Client: The target is a bacterial HicB family protein: MNNVMTFEDGYKAVIAYDPKIEMFRGEFVGLNGAADFYAADLEGLKREGKTSLEVFLEVCAEKGIAPKKQAGRFALRLDPETYQSVAIAASASGKSINQFIVDSLKQSVQAV

The starting binder is a nanobody, numbered sequentially along its chain: EVQLLESGGGLVQPGGSLRLSCAASGFTIRRFGMSWVRQAPGKGPEWVSGIRRYPDITYYADSVKGRFTISRDNSKNTLYLQMNSLRAEDTAVYYCARIFPFGDPGEIDYRGQGTLVTVSS

Co-folded model of the target and the binder:
């Protein structure tokens, strides 16, 4: 199920229903920061998302901050059972644990 | 240039009320989330309340919930904090602030010079 909206310059937001206030919430992904928005319908989401993105980009420009996060490294915490399962699957595939995880993530991102 | 000017502070007895105002200039208040932060003598800053740009969802620190009300008037470019049932621990300099959209939610990028609220019997 695809719940992603695309805005200018390829910025993307994930959309989810917020039952607490009975509105849809969009949250931009991949930002060097955070920006979200709410609306009741699709037209509202387009309008409010455009405004939220514009404000975020204006503040970034004002402060000299790059608006998009760089891809990089992060620490991954796994419970022991999951770690062992990943290690076994990687070894059986002739891959390092890192390569196996990277390949699995690539498949998951493509399914979205 | 962005400016925020707080007013309405003063001396009040416990149980009393005050309404703080914050006149904004150099930006349109309706485009930003806004907040109130306070700093008691000898202590670090404490977030008090915030309001989203849209919808007008309001947030409060547990210490003030039920007693304080944040609001704004976009036509006057002004933010308000209605403070009721004031207590001695509410004594602080109160700052109006524009919410910055990255880092922790409610991170501040501009604030005013503050207005002093003293709650004393």
């Amino acid at each position: 199920m695809n719940n992603v909206m695309t805005f200018e310059d390829g910025y993307k937001a994930v959309i989810a229903y917020d039952p607490k206030i009975e509105m849809f919430r969009g949250e931009f992904v991949g930002l060097n920061g955070a920006a979200d928005f709410y609306a009741a319908d699709l037209e509202g989401l387009k309008r409010e998302g455009k405004t939220s993105l514009e404000v975020f980009l204006e503040v970034c420009a004002e402060k000299g901050i790059a608006p998009k996060k760089q891809a990089g490294r992060f620490a991954l915490r796994l419970d022991p059972e999951t770690y062992q399962s990943v290690a076994i699957a990687a070894s059986a595939s002739g891959k390092s644990i890192n390569q196996f995880i990277v390949d699995s993530l690539k498949q998951s991102v493509q399914a979205v | 240039e962005v400016q925020l000017l707080e007013s309405g502070g003063g001396l009040v007895q416990p149980g009393g009320s005050l309404r703080l105002s914050c006149a904004a200039s150099g930006f349109t208040i309706r485009r930003f989330g806004m907040s109130w932060v306070r700093q008691a003598p000898g202590k670090g800053p404490e977030w008090v309340s915030g309001i989203r740009r849209y919808p007008d969802i309001t947030y409060y620190a547990d210490s003030v919930k039920g007693r304080f009300t944040i609001s704004r008037d976009n036509s006057k470019n002004t933010l308000y904090l209605q403070m009721n049932s004031l207590r001695a621990e509410d004594t602080a300099v109160y700052y109006c602030a524009r919410i910055f959209p990255f880092g922790d939610p409610g991170e501040i990028d501009y604030r005013g010079q503050g207005t002093l609220v003293t709650v004393s019997s």

Consultant: All the structures and binding effects we discuss are computed predictions, not measurements.

Client: In the first trial, would histidine in place of the binder's Tyr110 help or hurt the interaction?

Consultant: Neither, really, by prediction. In CDR3, Tyr110 lies against the target's Glu62 and hydrogen bonds to it, whereas histidine only grazes the target's Lys63. That hydrogen bond seems dispensable. The starting design remains the running best.

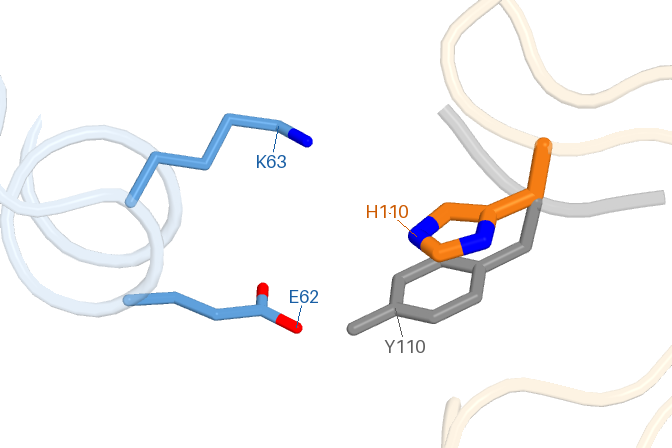
Histidine (orange) in place of binder Tyr110 (gray), with target residues Glu62 and Lys63 in blue. Here and below, any dashes link polar atoms that lie close in one sampled model; a bond that most other predictions lack is treated as absent in the text.

Client: Which direction does binding move with methionine in place of Phe32, in CDR1?

Consultant: Nowhere; predicted binding stays flat. Both side chains rest on the target's Val55, suggesting that either hydrophobic group can cover it. Elsewhere, binder Tyr110 loses its hydrogen bond to target Glu62, while binder Arg111 gains a salt bridge there. The mutation is not kept.

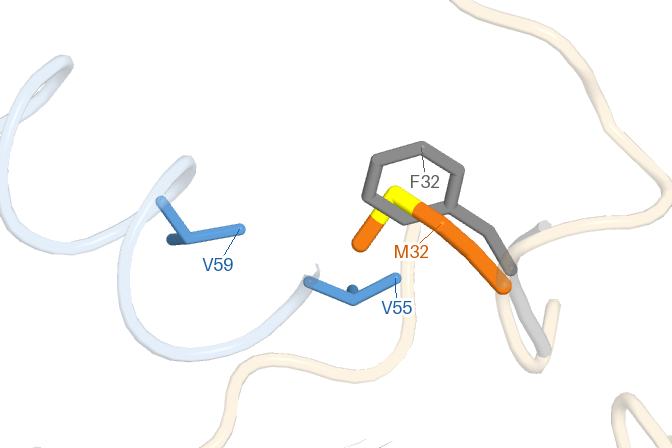
Methionine in place of binder Phe32, with target Val55 and Val59.

Client: Does methionine in place of Pro55, in CDR2, make this a weaker binder?

Consultant: Yes, far weaker in the prediction. Pro55 nestles against the target's Met23 and Tyr38, and with methionine the binder cannot be placed reliably. Proline's compact ring may both fit that surface and hold the loop in shape, so it stays.

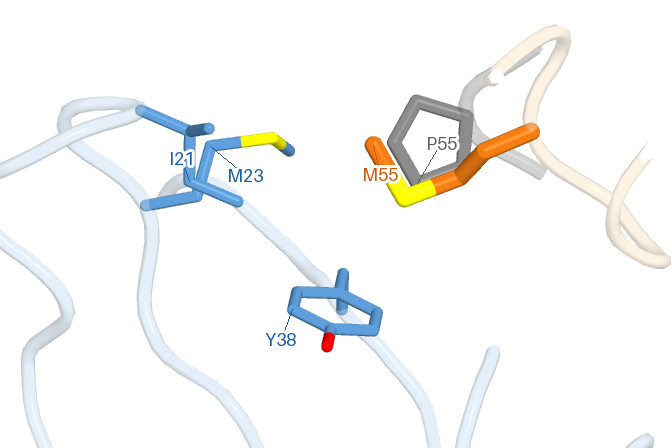
Methionine in place of binder Pro55, with target Ile21, Met23 and Tyr38.

Client: What is the expected outcome of leucine in place of Arg52, serine in place of Arg53 and tryptophan in place of Phe100?

Consultant: Probably greatly diminished binding. The two CDR2 arginines form salt bridges with the target's Asp36 and Glu48 respectively, while Phe100 in CDR3 covers the target's Val59 and Lys63. The variant has no dependable bound arrangement and is dropped. Losing two charge pairs could explain this, but so could the bulkier ring.

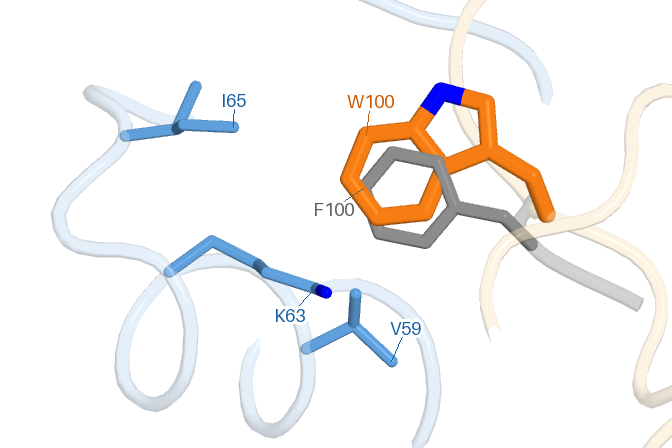
Tryptophan in place of binder Phe100, with target Val59, Lys63 and Ile65.

Client: What happens to affinity with lysine in place of the binder's Arg52?

Consultant: Predicted affinity holds steady. Lysine preserves both the salt bridge to target Asp36 and the contact with target Tyr38, so either long, positive side chain appears to serve. The running best keeps arginine.

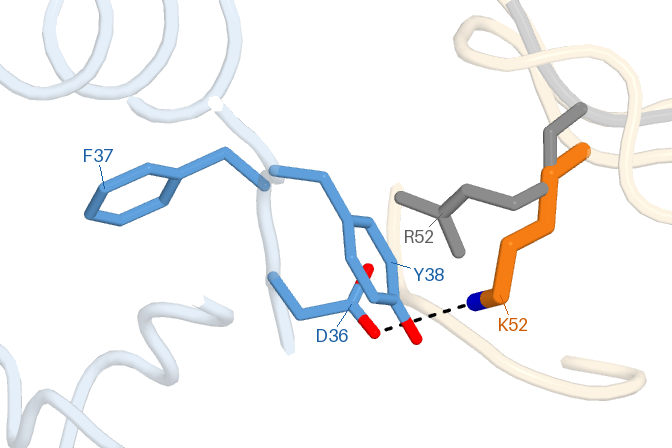
Lysine in place of binder Arg52, with target Asp36, Phe37 and Tyr38.

Client: Would serine in place of Arg53, glycine in place of Ile57 and leucine in place of Gly103 help or hurt the binder?

Consultant: Hurt, and badly, the prediction says. Serine cannot reproduce the salt bridge to target Glu48, and glycine removes the CDR2 side chain that meets target Ile21. Leucine adds bulk where CDR3 just brushes target Gly33. No trustworthy complex emerges, the three effects cannot be separated, and none of the mutations is kept.

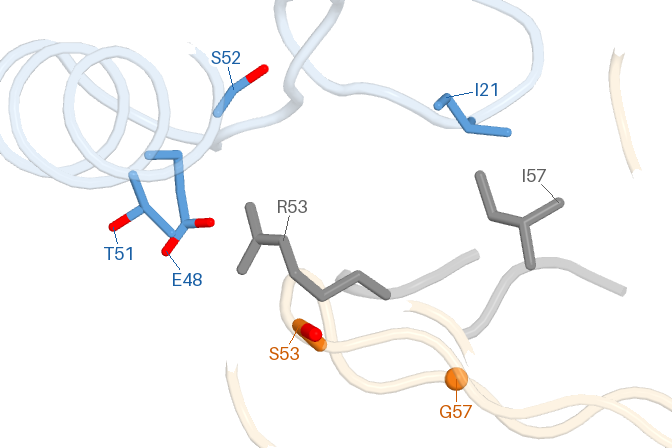
Serine in place of binder Arg53 and glycine in place of Ile57, with target Ile21, Glu48, Thr51 and Ser52.

Client: Which way does binding move with histidine in place of Tyr54, in CDR2?

Consultant: It is predicted to stay level. Tyrosine touches the target's Met23 and Glu48, while the smaller ring retains only Glu48. This position's contact with Met23 apparently adds little. The running best is unchanged.

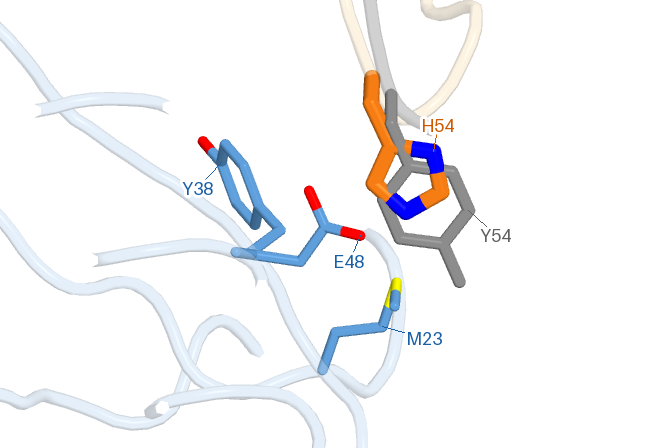
Histidine in place of binder Tyr54, with target Met23, Tyr38 and Glu48.

Client: Is the binder weaker with phenylalanine in place of Ile29, tyrosine in place of Phe32 and glycine in place of Phe102?

Consultant: No, it is predicted to be stronger. Tyr32 still covers target Val55, reaches Val59 too, and hydrogen bonds to target Glu58, as its added hydroxyl allows. In CDR3, Gly102 gives up phenylalanine's contacts with target Gly33, Phe56 and Ile65 but forms a backbone-to-backbone hydrogen bond with target Ala34, perhaps because the loop can approach more closely. Position 29, in CDR1, makes no lasting contact either way. No single mutation can take the credit, and all three enter the running best.

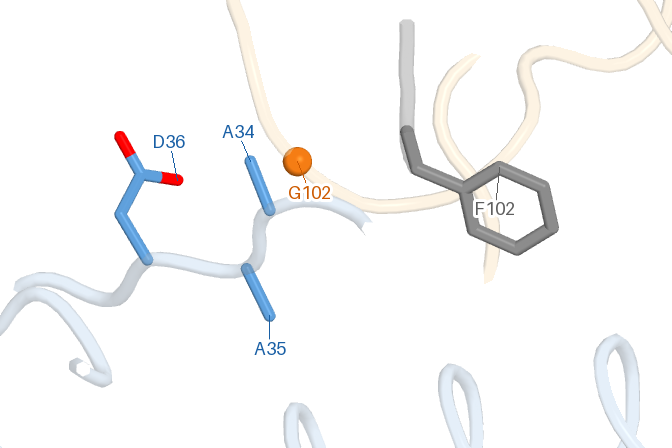
Glycine in place of binder Phe102, with target Ala34, Ala35 and Asp36 and the old binder laid onto the new pose.

Client: What should we expect from leucine in place of the binder's Arg53?

Consultant: Probably much poorer binding. In the running best, Arg53 forms a salt bridge with target Glu48, hydrogen bonds to its backbone and leans on target Thr51. Leucine's side chain can make neither polar interaction, and the binder finds no convincing position. This single mutation suggests that losing Arg53 also mattered in the earlier combinations. Arginine stays.

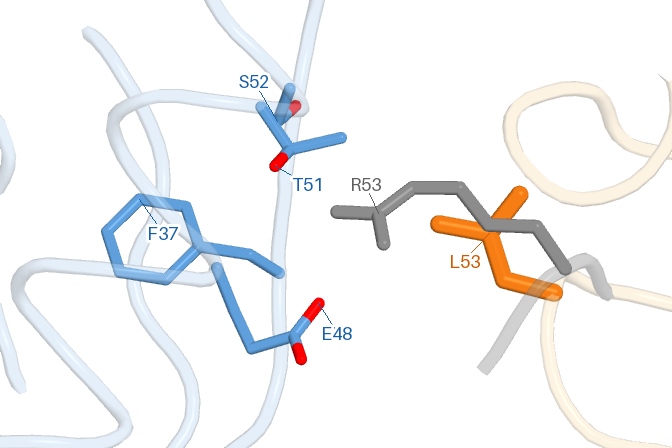
Leucine in place of binder Arg53, laid onto the earlier design's pose, with target Phe37, Glu48, Thr51 and Ser52.

Client: What happens to affinity with serine in place of Asp109, in CDR3?

Consultant: Computed affinity rises. Aspartate sits against the target's Lys63, whereas serine meets its Val59, and binder Pro101 trades contact with Val59 for target Ala35. A small, neutral residue may let the loop settle better beside this hydrophobic part of the helix. Ser109 joins the running best.

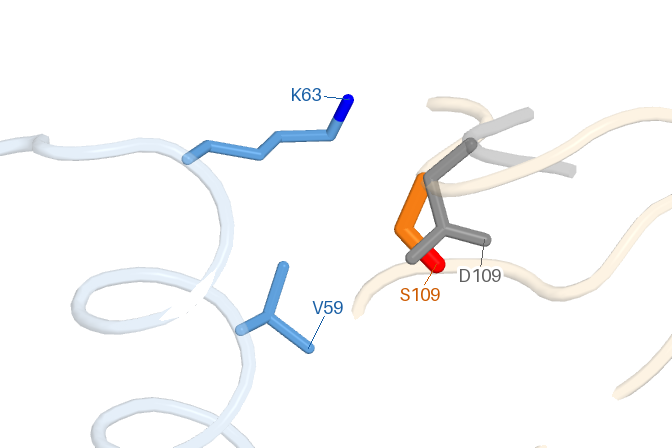
Serine in place of binder Asp109, with target Val59 and Lys63.

Client: Would phenylalanine in place of the binder's Arg52 help or hurt?

Consultant: It is predicted to hurt. The ring still contacts the target's Asp36 and Tyr38, but the salt bridge is gone. Since lysine is tolerated here, positive charge looks like the useful feature. Arg52 is retained.

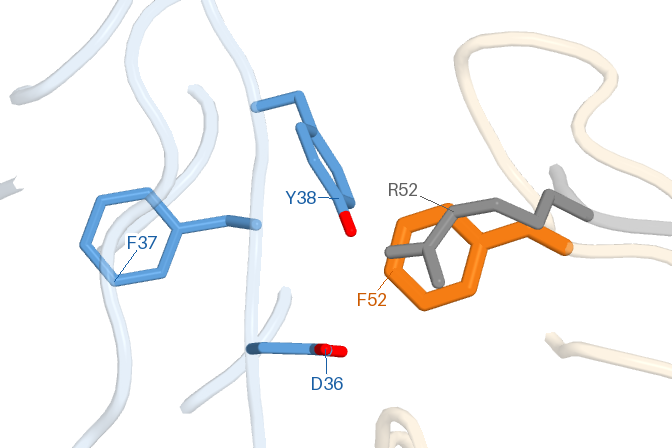
Phenylalanine in place of binder Arg52, with target Asp36, Phe37 and Tyr38.

Client: Where does binding go with arginine in place of the binder's Tyr54?

Consultant: Probably downward, though the prediction leaves some doubt. Arginine gains a salt bridge with target Glu48 and loses target Met23. Histidine loses Met23 without penalty, so that contact alone is no explanation. Perhaps a ring suits this spot better than a third consecutive arginine. Tyrosine stays.

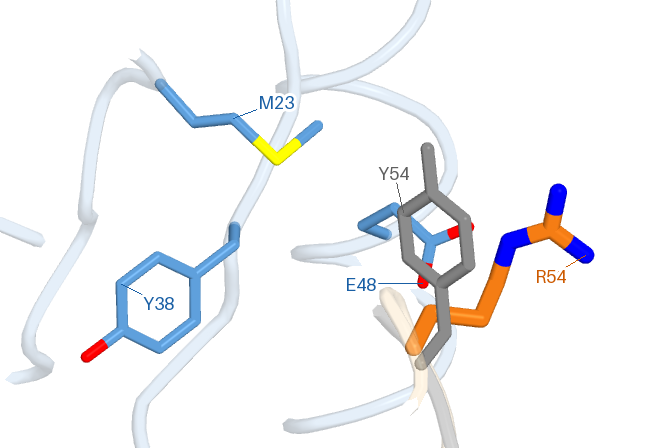
Arginine in place of binder Tyr54, with target Met23, Tyr38 and Glu48.

Client: Does proline in place of Ser109 weaken the binder?

Consultant: Yes, modelled binding is weaker. Serine's contact with target Val59 gives way to a glancing touch on Lys63, and binder Phe100 loses contact with target Phe56. Proline's constrained backbone may distort CDR3. The running best keeps serine.

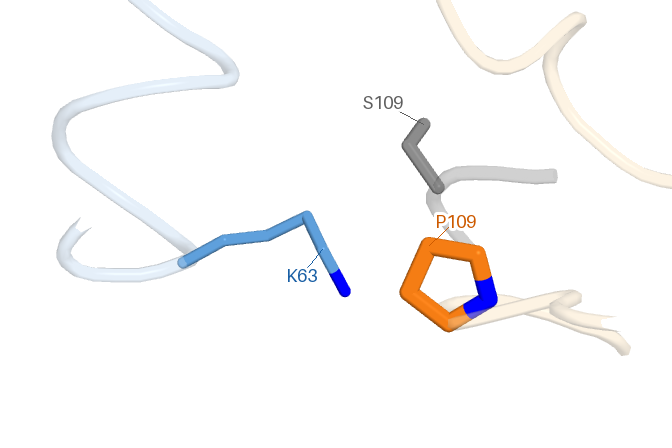
Proline in place of binder Ser109, with target Lys63 and the old binder laid onto the new pose.

Client: What is the expected result of lysine in place of Arg98, aspartate in place of Pro101 and leucine in place of Gly102, all in CDR3?

Consultant: Probably a large loss of binding. Arg98 forms a salt bridge with target Glu62, which lysine scarcely reaches. Pro101 fits against target Ala35, Val55 and Phe56 and pairs its backbone with that of target Asp36, while aspartate merely skims target Ala34. Leucine loses even glycine's light contacts. A charge may be ill suited to proline's hydrophobic niche, though nothing isolates that effect. All three are discarded.

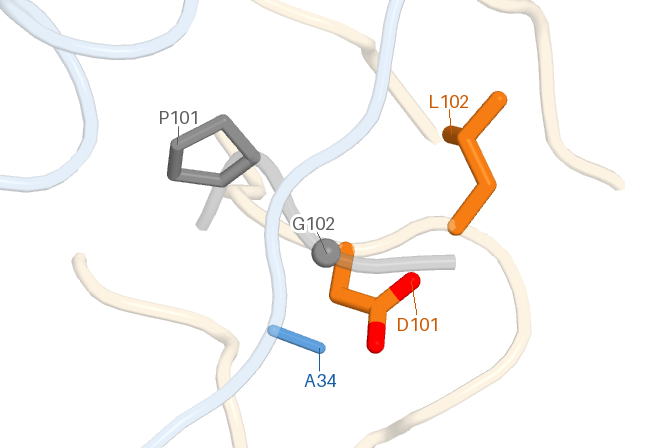
Aspartate in place of binder Pro101 and leucine in place of Gly102, with target Ala34 and the old binder laid onto the new pose.

Client: How does affinity respond to glutamine in place of the binder's Phe100?

Consultant: Predicted affinity falls sharply. The ring spans the target's Phe56, Val59 and Lys63. Glutamine keeps Val59 and hydrogen bonds to Lys63 but loses Phe56. The new bond seems a poor exchange for broad hydrophobic contact, and Phe100 stays.

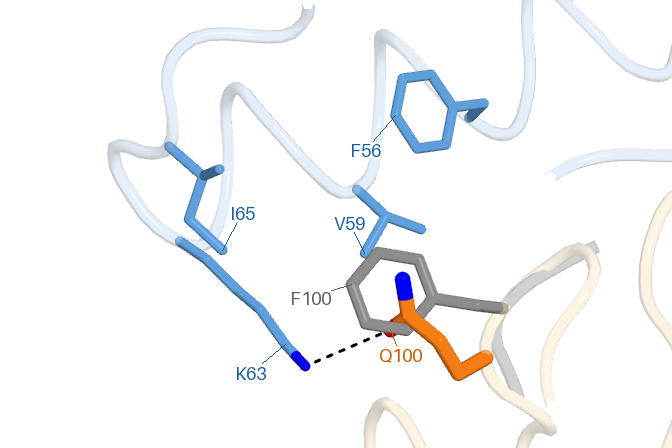
Glutamine in place of binder Phe100, with target Phe56, Val59, Lys63 and Ile65.

Client: Would phenylalanine in place of Tyr32, leucine in place of Ile99 and aspartate in place of Ser109 help or hurt the binder?

Consultant: Hurt, according to the prediction. Phe32 keeps target Val55 and Val59 but lacks the hydroxyl for bonding to Glu58, and position 109 shifts from target Val59 back to Lys63. Position 99, in CDR3, has no persistent contact before or after. Reversing the earlier serine gain plausibly contributes, but the blame cannot be apportioned. The running best stands.

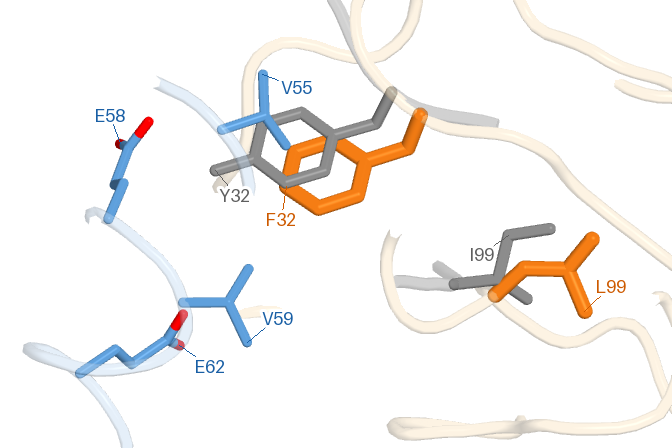
Phenylalanine in place of binder Tyr32 and leucine in place of Ile99, with target Val55, Glu58, Val59 and Glu62.

Client: Which direction does binding take with tyrosine in place of Arg31, in CDR1?

Consultant: Downward, as computed. Arginine forms salt bridges with the target's Glu54 and Glu58 while lying on its Val55. Tyrosine touches target Thr51 and Val55 but brings no charge, which this acidic helix face appears to favor. Arg31 remains.

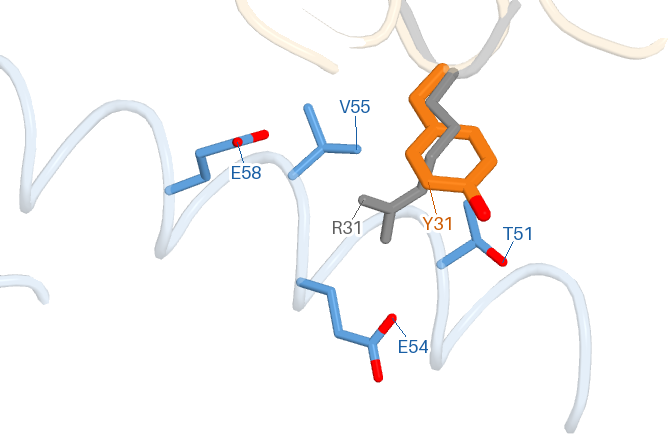
Tyrosine in place of binder Arg31, with target Thr51, Glu54, Val55 and Glu58.

Client: Does leucine in place of Ile99, on its own, make a weaker binder?

Consultant: No, a stronger one by prediction, and it becomes the running best. Neither residue holds a contact with the target, so the contacts do not explain the gain; an effect on loop shape is possible. The result suggests that the earlier combination containing Leu99 suffers from one or both of its other mutations.

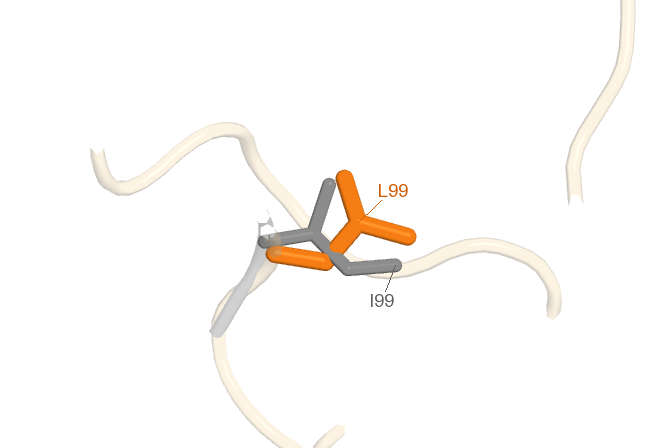
Leucine in place of binder Ile99, with no target residue near enough to be drawn.

Client: Which design is best overall?

Consultant: The one carrying Phe29, Tyr32, Leu99, Gly102 and Ser109, which has a confidently modelled interface and is predicted to bind far better than the start: EVQLLESGGGLVQPGGSLRLSCAASGFTFRRYGMSWVRQAPGKGPEWVSGIRRYPDITYYADSVKGRFTISRDNSKNTLYLQMNSLRAEDTAVYYCARLFPGGDPGEISYRGQGTLVTVSS

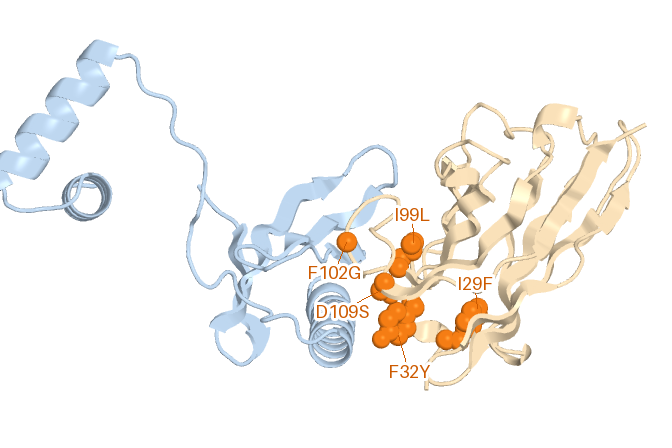
The whole final complex, with the target pale blue, the binder pale orange and the side chains that differ from the start as orange spheres.

Client: So what does this target want from a binder?

Consultant: The predictions favor positive side chains facing its acidic residues: binder Arg31 at target Glu54, arginine or lysine at position 52 for target Asp36, and especially Arg53 at target Glu48. Binder Arg98 pairs with target Glu62, though it is never changed alone.

They also favor rings on its hydrophobic surfaces. Binder Phe100 covers target Phe56 and Val59, and Pro55 fits target Met23 and Tyr38, with tyrosine or histidine beside it at position 54. Binder Tyr32, Pro101 and Gly102 supply hydrogen bonds and close contact, although their support comes from combined mutations. Small, neutral Ser109 and Leu99 each improve predicted binding on their own.

On the binder, the predictions argue against removing the charge at 31, 52 or 53, making 100 polar, exchanging Pro55 for a long flexible side chain, or putting proline at 109, and probably against arginine at 54. An extra salt bridge or hydrogen bond is no guarantee of better predicted binding when it costs a well-fitted ring.